Changes to an antibody Fv against a YkoF domain protein

The target is a bacterial thiamin/hydroxymethyl pyrimidine-binding YkoF putative domain-containing protein.

Target sequence: MISCQVALYPLATKEFDQVIVEALDAVKPLKEEGLTIEVGSMSTIFKGPDDLVWKAVRLLFDTAKQNGQQIVLNTQISNECGCDL

Starting Fv: VH: EVQLVESGGGLVQPGGSLRLSCAASGFEIVFYMMNWVRQAPGKGLEWVGEIFYIMPGVTTHYAESVKGRFTISRDDSKNSLYLQMNSLKTEDTAVYYCARLNKYITKYQTPDERKDPWGQGTTVTVSS VL: DIVMTQTPLSLSVTPGQPASISCKSSQSLLSSYGKNRLNWVLQKPGQSPQRLIYEASNRDSGVPDRFSGSGSGTDFTLKISRVEAEDVGVYYCMQVYDLPTFGQGTKLEIK

In silico complex, binder last:
């Protein structure tokens, strides 16, 4: 069980919120595989099994960069999940 | 089944405050653009404001007519959307709807996620 | 603010006849993704609004095929090929390109 805080910054686009919405939509199905997505006022955190969290981060990045979209994905990763056990 | 239910409407004097609630079921509001829309008696629809996801967190936007007086919030543990209305004016008299209004249709959405559900509305009357 | 202008504001139609509603926006609603950010919304008497058409021309699930949307950029049209009694209500165009705004509404009545 690990946690990863994510921040996605689409670059050089006025339609940055569409990039974010589409990337989140691509990741949401992983919740059925045990991914937790926690959204605070200023934070987004993926929690779950190690391989599932890495899969979610990769999917988020790959979806957001499609069609040549330039992005920055900022991540903080910890093995201290803070998950309910 | 997706459902939105507003509550908290009532009669209030000008300058007063009121808090509307919108309870959602069948989906998690945190992952969607959520909106308040109002309709004054005998008038058309007027967008009031939105709250939506921007990763890393959330943001809100408001119609100019309510900016600074109205605040949208949500409680994810109750799956509920709120509209705090302060400094109410007679022109704020309306039926208030909460709605999930998709700005973007993506190929990753299920058919249910593409829908724009509306609540049944709650009535706010601002008069002396 | 994007201003949405509907014409006509009122429409009285004999059952079985066509109806057409025009919507014009003060600026283009065509996104860089090639999508027109324009919805058509119906409010039947005593009911909450419901979306009929999204992205200018796509019918929502359960909307009869007698409803069709068309147009691009700044000019959009909703057509009803054969009006039925259940179609009465107020029709709004709604832009979702920027902060949402509605047209004034078109009241459809049966004569």
């Amino acid at each position: 069980m690990i946690s990863c805080q994510v921040a996605l910054y689409p670059l050089a686009t006025k339609e940055f919120d569409q990039v974010i919405v589409e990337a989140l939509d691509a990741v949401k199905p992983l919740k059925e595989e045990g991914l937790t997505i926690e959204v605070g006022s200023m934070s987004t955190i993926f929690k779950g099994p190690d391989d599932l969290v890495w899969k979610a981060v990769r999917l988020l990045f790959d979806t957001a960069k499609q069609n040549g979209q330039q992005i920055v994905l900022n991540t903080q990763i910890s093995n201290e999940c803070g998950c309910d056990l | 089944e997706v459902q939105l239910v507003e509550s908290g409407g009532g009669l209030v004097q000008p300058g007063g405050s009121l808090r509307l609630s919108c309870a959602a079921s069948g989906f998690e509001i945190v992952f969607y653009m959520m909106n308040w829309v109002r309709q004054a008696p005998g008038k058309g629809l007027e967008w009031v404001g939105e709250i939506f996801y921007i990763m890393p967190g959330v943001t809100t936007h408001y119609a100019e007519s309510v900016k600074g007086r109205f605040t949208i919030s949500r409680d994810d543990s109750k799956n509920s959307l709120y509209l705090q209305m302060n400094s109410l004016k007679t022109e704020d008299t309306a039926v208030y709807y909460c709605a999930r209004l998709n700005k973007y249709i993506t190929k990753y959405q299920t058919p249910d996620e593409r829908k724009d559900p509306w609540g049944q509305g709650t009535t706010v009357t601002v008069s002396s | 603010d994007i201003v949405m202008t509907q014409t006509p504001l009122s429409l009285s139609v004999t059952p079985g006849q066509p109806a057409s509603i025009s919507c014009k926006s003060s600026q283009s609603l065509l996104s860089s993704y090639g999508k027109n950010r324009l919805n058509w919304v119906l409010q039947k008497p005593g009911q909450s609004p419901q979306r009929l058409i999204y992205e200018a021309s796509n019918r929502d699930s359960g909307v009869p095929d007698r409803f069709s949307g068309s147009g691009s950029g700044t000019d959009f049209t909703l057509k009803i090929s054969r009006v039925e009694a259940e179609d009465v209500g107020v029709y709004y165009c709604m832009q979702v390109y920027d902060l949402p705004t509605f047209g004034q509404g078109t009241k459809l009545e049966i004569k």

Each chain is numbered sequentially, and residues not marked VH or VL are the target's. All structures here are predicted, and the binding outcomes are computed from them rather than measured.

Candidate 1. The changes are VH E28A, VH Y53D and VH Y104H. Initially, VH E28 forms a salt bridge with K31, VH Y53 lies against I20, L24 and V39 and hydrogen-bonds to T44, and VH Y104 bonds to D17 while covering Q18 and V21. All told, the variant is predicted to bind about as before, so the starting design remains the incumbent. The alanine still touches K31, the aspartate keeps V39 and T44, and the histidine keeps the tyrosine's partners. New contacts, including a VH Y32 hydrogen bond to K28, may offset the losses.

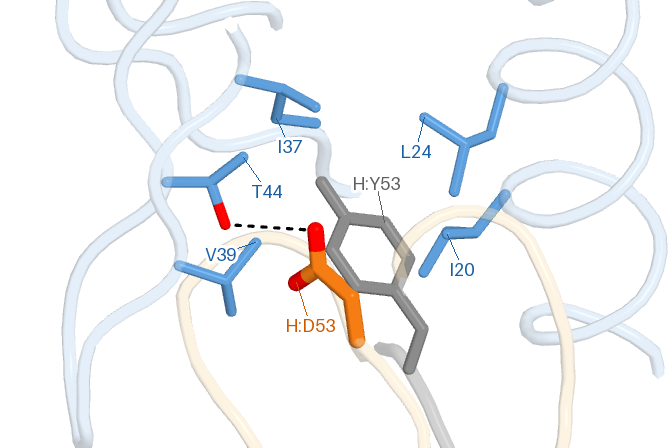
VH Y53D beside target I20, L24, V39 and T44, with the old side chain gray, the new one orange and target residues blue. Each close-up shows one of several predicted models, with close polar atoms joined by dashes; only those that persist from model to model count as bonds in the text.

Candidate 2. VH E28Y replaces the salt-bridge partner of K31, and VH F31L replaces a ring resting against L24, K28, K31 and I37. Taken together, the changes appear to disfavor predicted binding. The tyrosine touches K31 without pairing charges, the leucine misses L24, and VH E113 loses its salt bridge to K28. Leucine may fill this site less well, though its effect is not isolated.

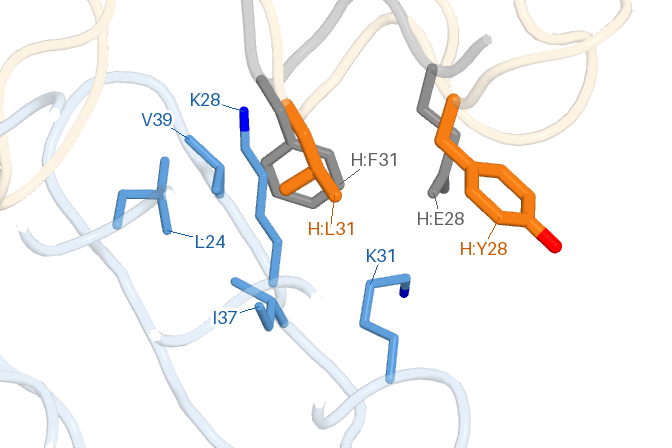
VH F31L and VH E28Y with target L24, K28, K31 and I37.

Candidate 3. VH M55L alters a CDR-H2 residue nestled against V6, L8 and L60. The modelled outcome is a complex of essentially unchanged stability, and the incumbent stays. Leucine keeps L8 and L60 and trades V6 for I20 and T44, suggesting that this hydrophobic patch accepts another nonpolar side chain of similar size.

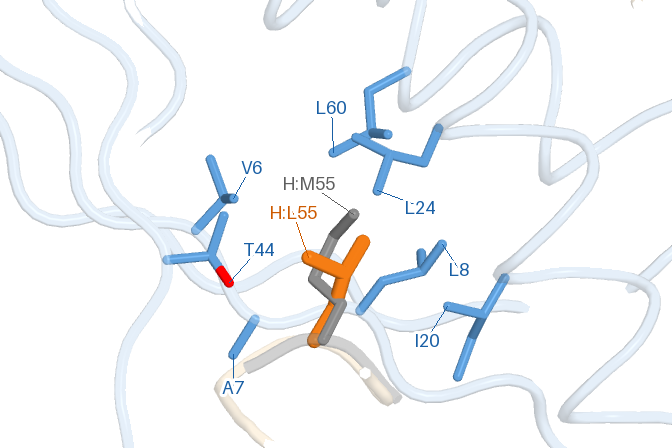
VH M55L among target V6, L8, I20, T44 and L60.

Candidate 4. VH Y104K and VH T106R add positive charges to CDR-H3, where the tyrosine contacts D17, Q18 and V21 and the threonine touches E22 and hydrogen-bonds to D25. The pair is expected to render the binder less potent than the incumbent. Lysine forms a salt bridge with E22 and arginine with D25, but the lysine leaves D17 and V21, and VH P56 loses its backbone pairing with S43 and T44. The new charge pairs apparently do not repay those losses.

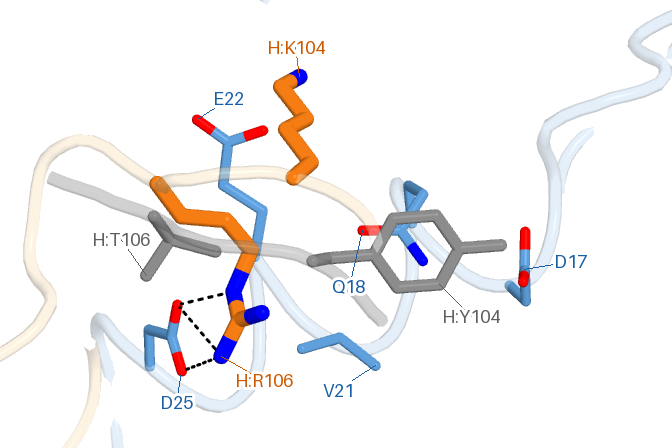
VH Y104K and VH T106R along target D17, Q18, V21, E22 and D25.

Candidate 5. VH I54T puts a smaller, polar residue at a position that only grazes L8 and I20. The predicted binding verdict is an improvement, and this becomes the incumbent. Threonine makes just as little contact, but VH M55 gains a backbone hydrogen bond with L8, while VH Y53 gains V21 and gives up V39 and its bond to T44. The benefit is probably indirect, arising from how the loop settles.

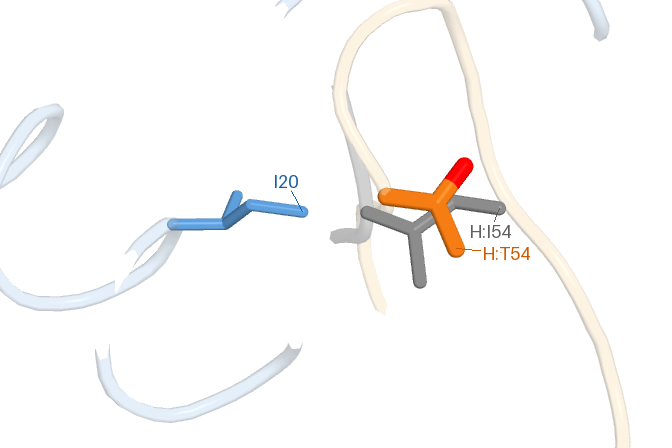
VH I54T near target I20.

Candidate 6. The changes are VH F31W, VH Y53H and VH Q109L. The phenylalanine meets K28, K31, I37 and V39, the tyrosine meets I20, V21 and L24, and the glutamine hydrogen-bonds to D25. All told, the variant is predicted to bind more strongly, and all three changes carry forward. Tryptophan reaches L24 as well as K28, K31 and I37, histidine sits against L24 and V39 and bonds to T44, and leucine leans on D25. The larger ring may better span the space between the target's helix and strand, but the credit cannot be divided.

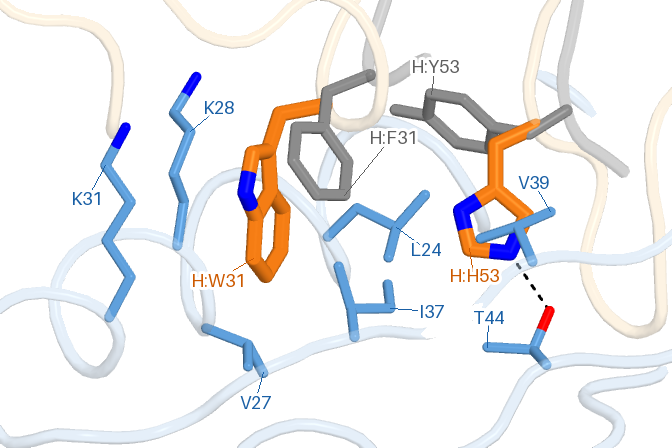
VH F31W and VH Y53H with target L24, K28, K31, I37, V39 and T44.

Candidate 7. VH Y104L, VL S32I and VL R37L place aliphatic side chains where the tyrosine covers D17, Q18 and V21, the serine brushes E15 and the arginine hydrogen-bonds to Q18. Taken as a set, they appear to disfavor modelled binding. Both leucines touch only Q18, the isoleucine contacts E15, and VH E50 comes close to the similarly charged D17. Lost ring coverage and charge repulsion are plausible causes.

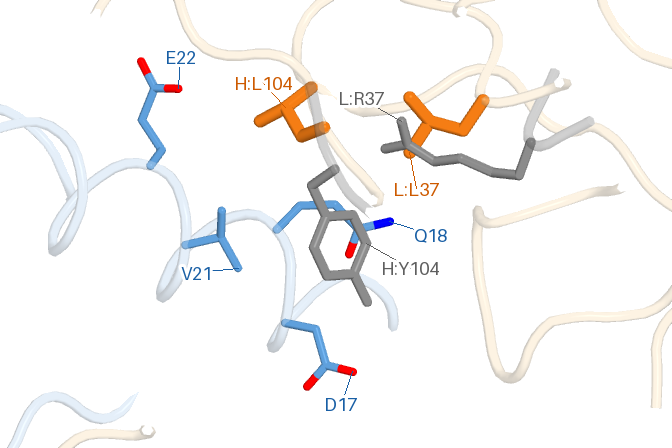
VH Y104L and VL R37L beside target D17, Q18, V21 and E22.

Candidate 8. VH W31Y shrinks the ring that meets L24, K28, K31 and I37, and VH T54I restores isoleucine at the fringe of D17 and I20. The computed outcome is a less stable complex. Tyrosine loses K31, isoleucine stays peripheral, and VH V58 loses its backbone bond with G40. Undoing the change from candidate 5 could account for this, and the smaller ring may contribute.

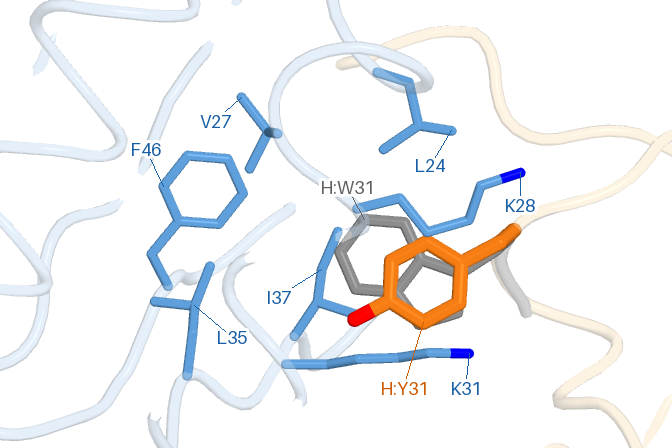
VH W31Y among target L24, K28, K31 and I37.

Candidate 9. VH W31R replaces the same tryptophan, and VL Y33W enlarges a ring lying against E15 and Q18. The pair is expected to render the binder far less potent than the incumbent. Arginine retains only K28, placing like charges together, while the new VL tryptophan shifts to Q18, V19 and E22. Repulsion and lost hydrophobic contact at VH position 31 seem the likeliest causes, although the VL change may share the blame.

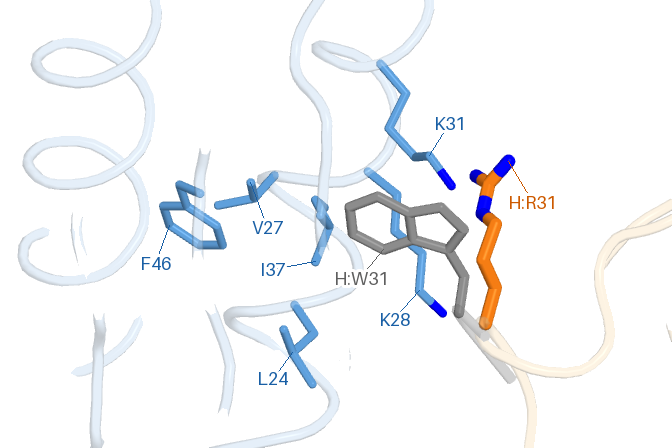
VH W31R with target L24, K28, K31 and I37.

Candidate 10. VL Y33F removes the hydroxyl from the ring beside E15 and Q18, and VL R37Y replaces the arginine bonded to Q18. The predicted binding verdict is roughly steady, and neither change is kept. Phenylalanine holds the same neighbors and tyrosine takes over the hydrogen bond, which probably explains the tolerance.

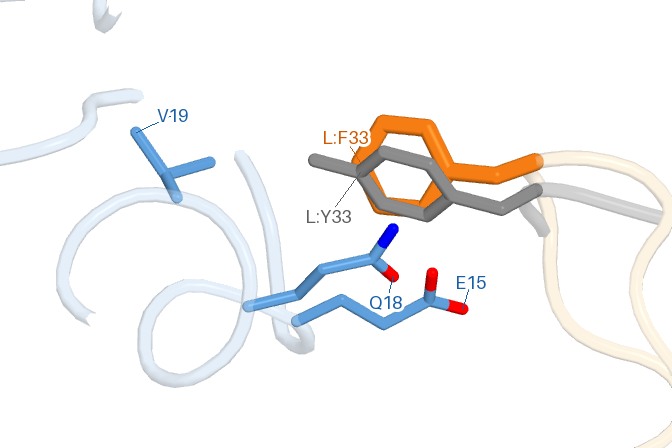
VL Y33F beside target E15, Q18 and V19.

Candidate 11. VH F52R replaces a ring touching D17, and VL R37W replaces the hydrogen-bond partner of Q18. All told, the variant is computed to bind more strongly and becomes the incumbent. The arginine hardly reaches D17, and the tryptophan rests on Q18. Elsewhere, VH W31 gains L35, T36 and a backbone hydrogen bond to K28, while VH E28 loses its salt bridge. Contacts at the changed positions do not themselves explain the gain.

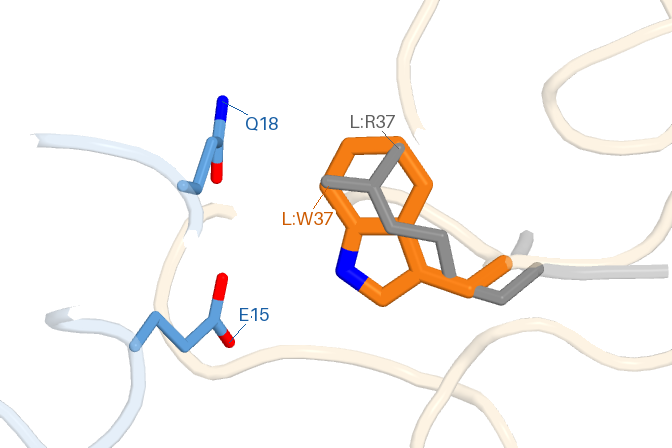
VL R37W near target E15 and Q18.

Candidate 12. VH M55L, VH P56L and VH V58I alter CDR-H2. The methionine contacts V6, L8, L24 and L60, the proline touches A7 and pairs its backbone with S43 and T44, and the valine touches V39 and pairs with G40. Taken together, the changes appear to disfavor predicted binding severely. The binder shifts on the target: VH L55 keeps only L24, VH L56 moves to D17, I20 and V21, and the backbone pairing disappears. Since VH M55L alone is tolerated in candidate 3, suspicion falls on the other changes, especially the loss of proline's rigidity.

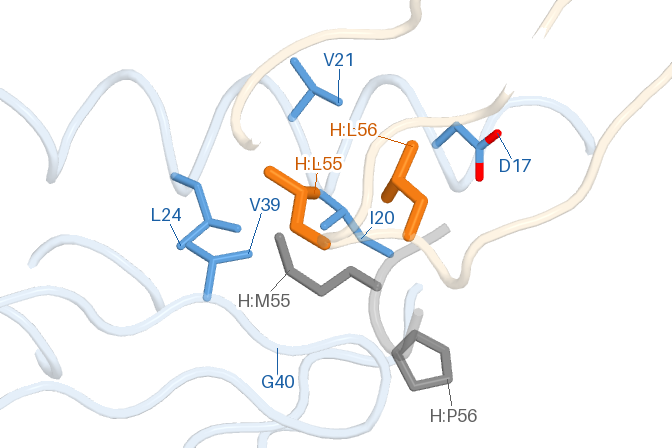
VH M55L and VH P56L near target D17, I20, V21 and L24, with the old binder laid onto the new pose.

Candidate 13. VH P56T replaces the proline paired with S43 and T44, and VH Y104R replaces the ring over D17, Q18 and V21. The modelled outcome is a greatly destabilized complex. The binder again moves, with threonine against D17 and I20 and arginine touching V21 and bridging to D25. The repeated shift suggests that proline holds CDR-H2 in register, though neither candidate changes it alone.

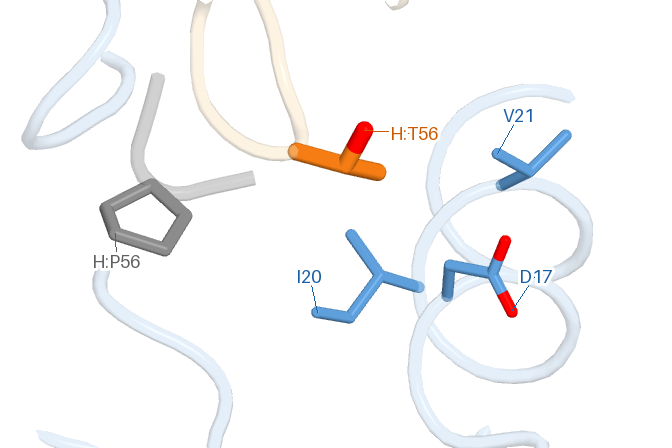
VH P56T near target D17, I20 and V21, with the old binder superposed on the new pose.

Candidate 14. The changes are VH Y104R, VH Y108A and VL S31G. VH Y104 covers D17, Q18 and V21, VH Y108 lies across E22, D25, A26 and T63 and bonds to Q66, and the serine skims E15. The set is expected to render the binder much less potent than the incumbent. Arginine turns to E22 and D25, alanine makes no lasting contact, and glycine remains marginal. A salt bridge to D25 seems a poor substitute for the surface both rings cover.

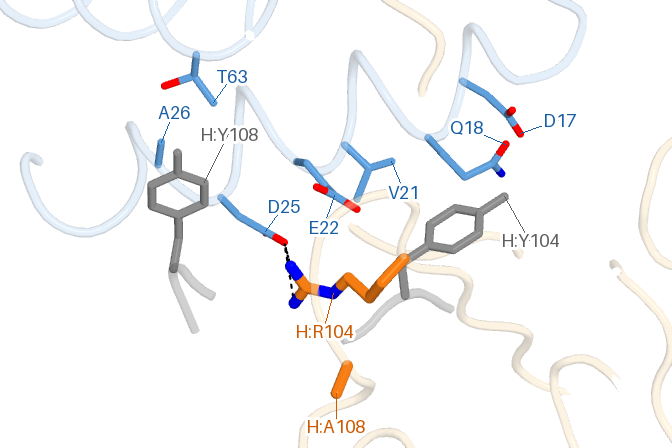
VH Y104R and VH Y108A along target D17, V21, E22, D25, A26 and T63.

Candidate 15. VH H53R replaces the histidine against L24 and V39, and VH Y108H replaces the tyrosine spanning E22, D25, A26, T63 and Q66. The predicted binding verdict is much worse. The binder cannot be placed reliably on the target, so there are no new contacts to explain the result or single out either change.

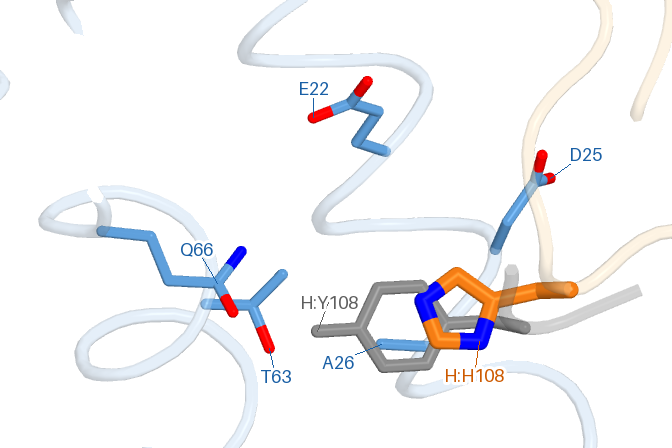
VH Y108H with target E22, D25, A26, T63 and Q66.

Candidate 16. The changes are VH Y32E, VH M55F and VL Y33N. VH Y32 leans on K28, the methionine sits among V6, L8, L24 and L60, and VL Y33 touches E15 and hydrogen-bonds to T13 and Q69. All told, the variant is predicted to bind far more weakly. Glutamate forms a salt bridge with K28, phenylalanine spreads across the hydrophobic patch but loses the backbone bond to L8, and asparagine bonds only to Q18. VH W31 also loses L35, T36 and F46, so the new contacts may come at the expense of better ones.

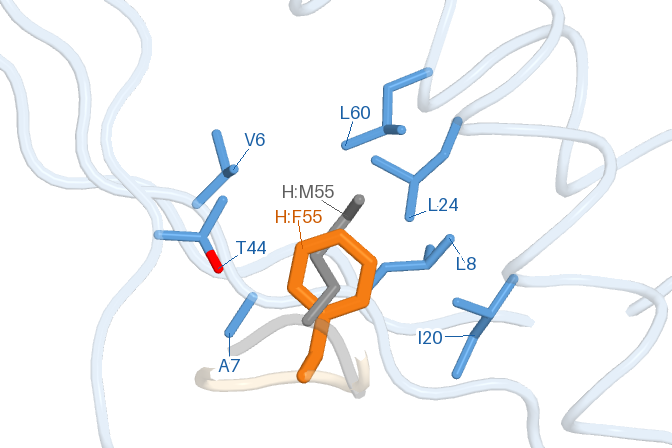
VH M55F among target V6, L8, I20, L24 and L60.

The best design overall is candidate 11, which carries VH F31W, VH F52R, VH Y53H, VH I54T, VH Q109L and VL R37W. It is predicted to bind far better than the starting Fv, with a confidently modelled interface.

Final Fv: VH: EVQLVESGGGLVQPGGSLRLSCAASGFEIVWYMMNWVRQAPGKGLEWVGEIRHTMPGVTTHYAESVKGRFTISRDDSKNSLYLQMNSLKTEDTAVYYCARLNKYITKYLTPDERKDPWGQGTTVTVSS VL: DIVMTQTPLSLSVTPGQPASISCKSSQSLLSSYGKNWLNWVLQKPGQSPQRLIYEASNRDSGVPDRFSGSGSGTDFTLKISRVEAEDVGVYYCMQVYDLPTFGQGTKLEIK

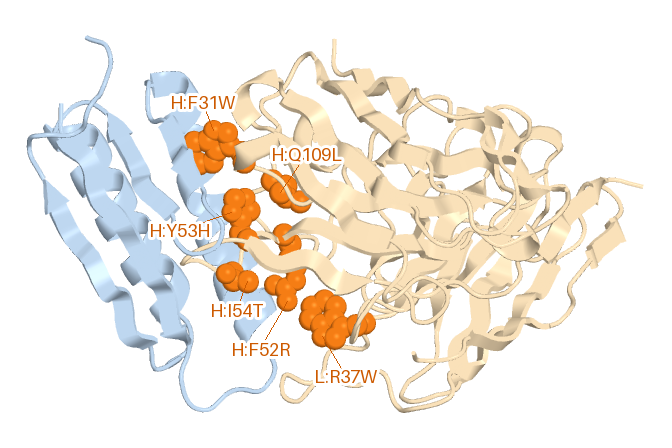
The whole final complex, with the target pale blue, the binder pale orange and side chains that differ from the start as orange spheres.

For this target, the predictions favor a large aromatic residue at VH position 31, where tryptophan lies between helix residues L24, K28 and K31 and strand residues I37 and F46. In CDR-H2 they favor threonine over isoleucine at VH position 54, methionine or leucine at VH position 55 against L8 and L60, and VH P56 with its backbone paired to S43 and T44. Histidine suits VH position 53, although a candidate with aspartate there also holds steady.

Along the acidic helix from D17 to D25, the predictions favor rings bearing a polar group: tyrosine, or perhaps histidine, at VH position 104 and tyrosine at VH position 108. Near E15 and Q18, they accept tyrosine or phenylalanine at VL position 33 and arginine, tyrosine or tryptophan at VL position 37. The features to avoid, all inferred from combined changes, are a smaller or positively charged residue at VH position 31, loss of VH P56, and trading interface rings for salt bridges.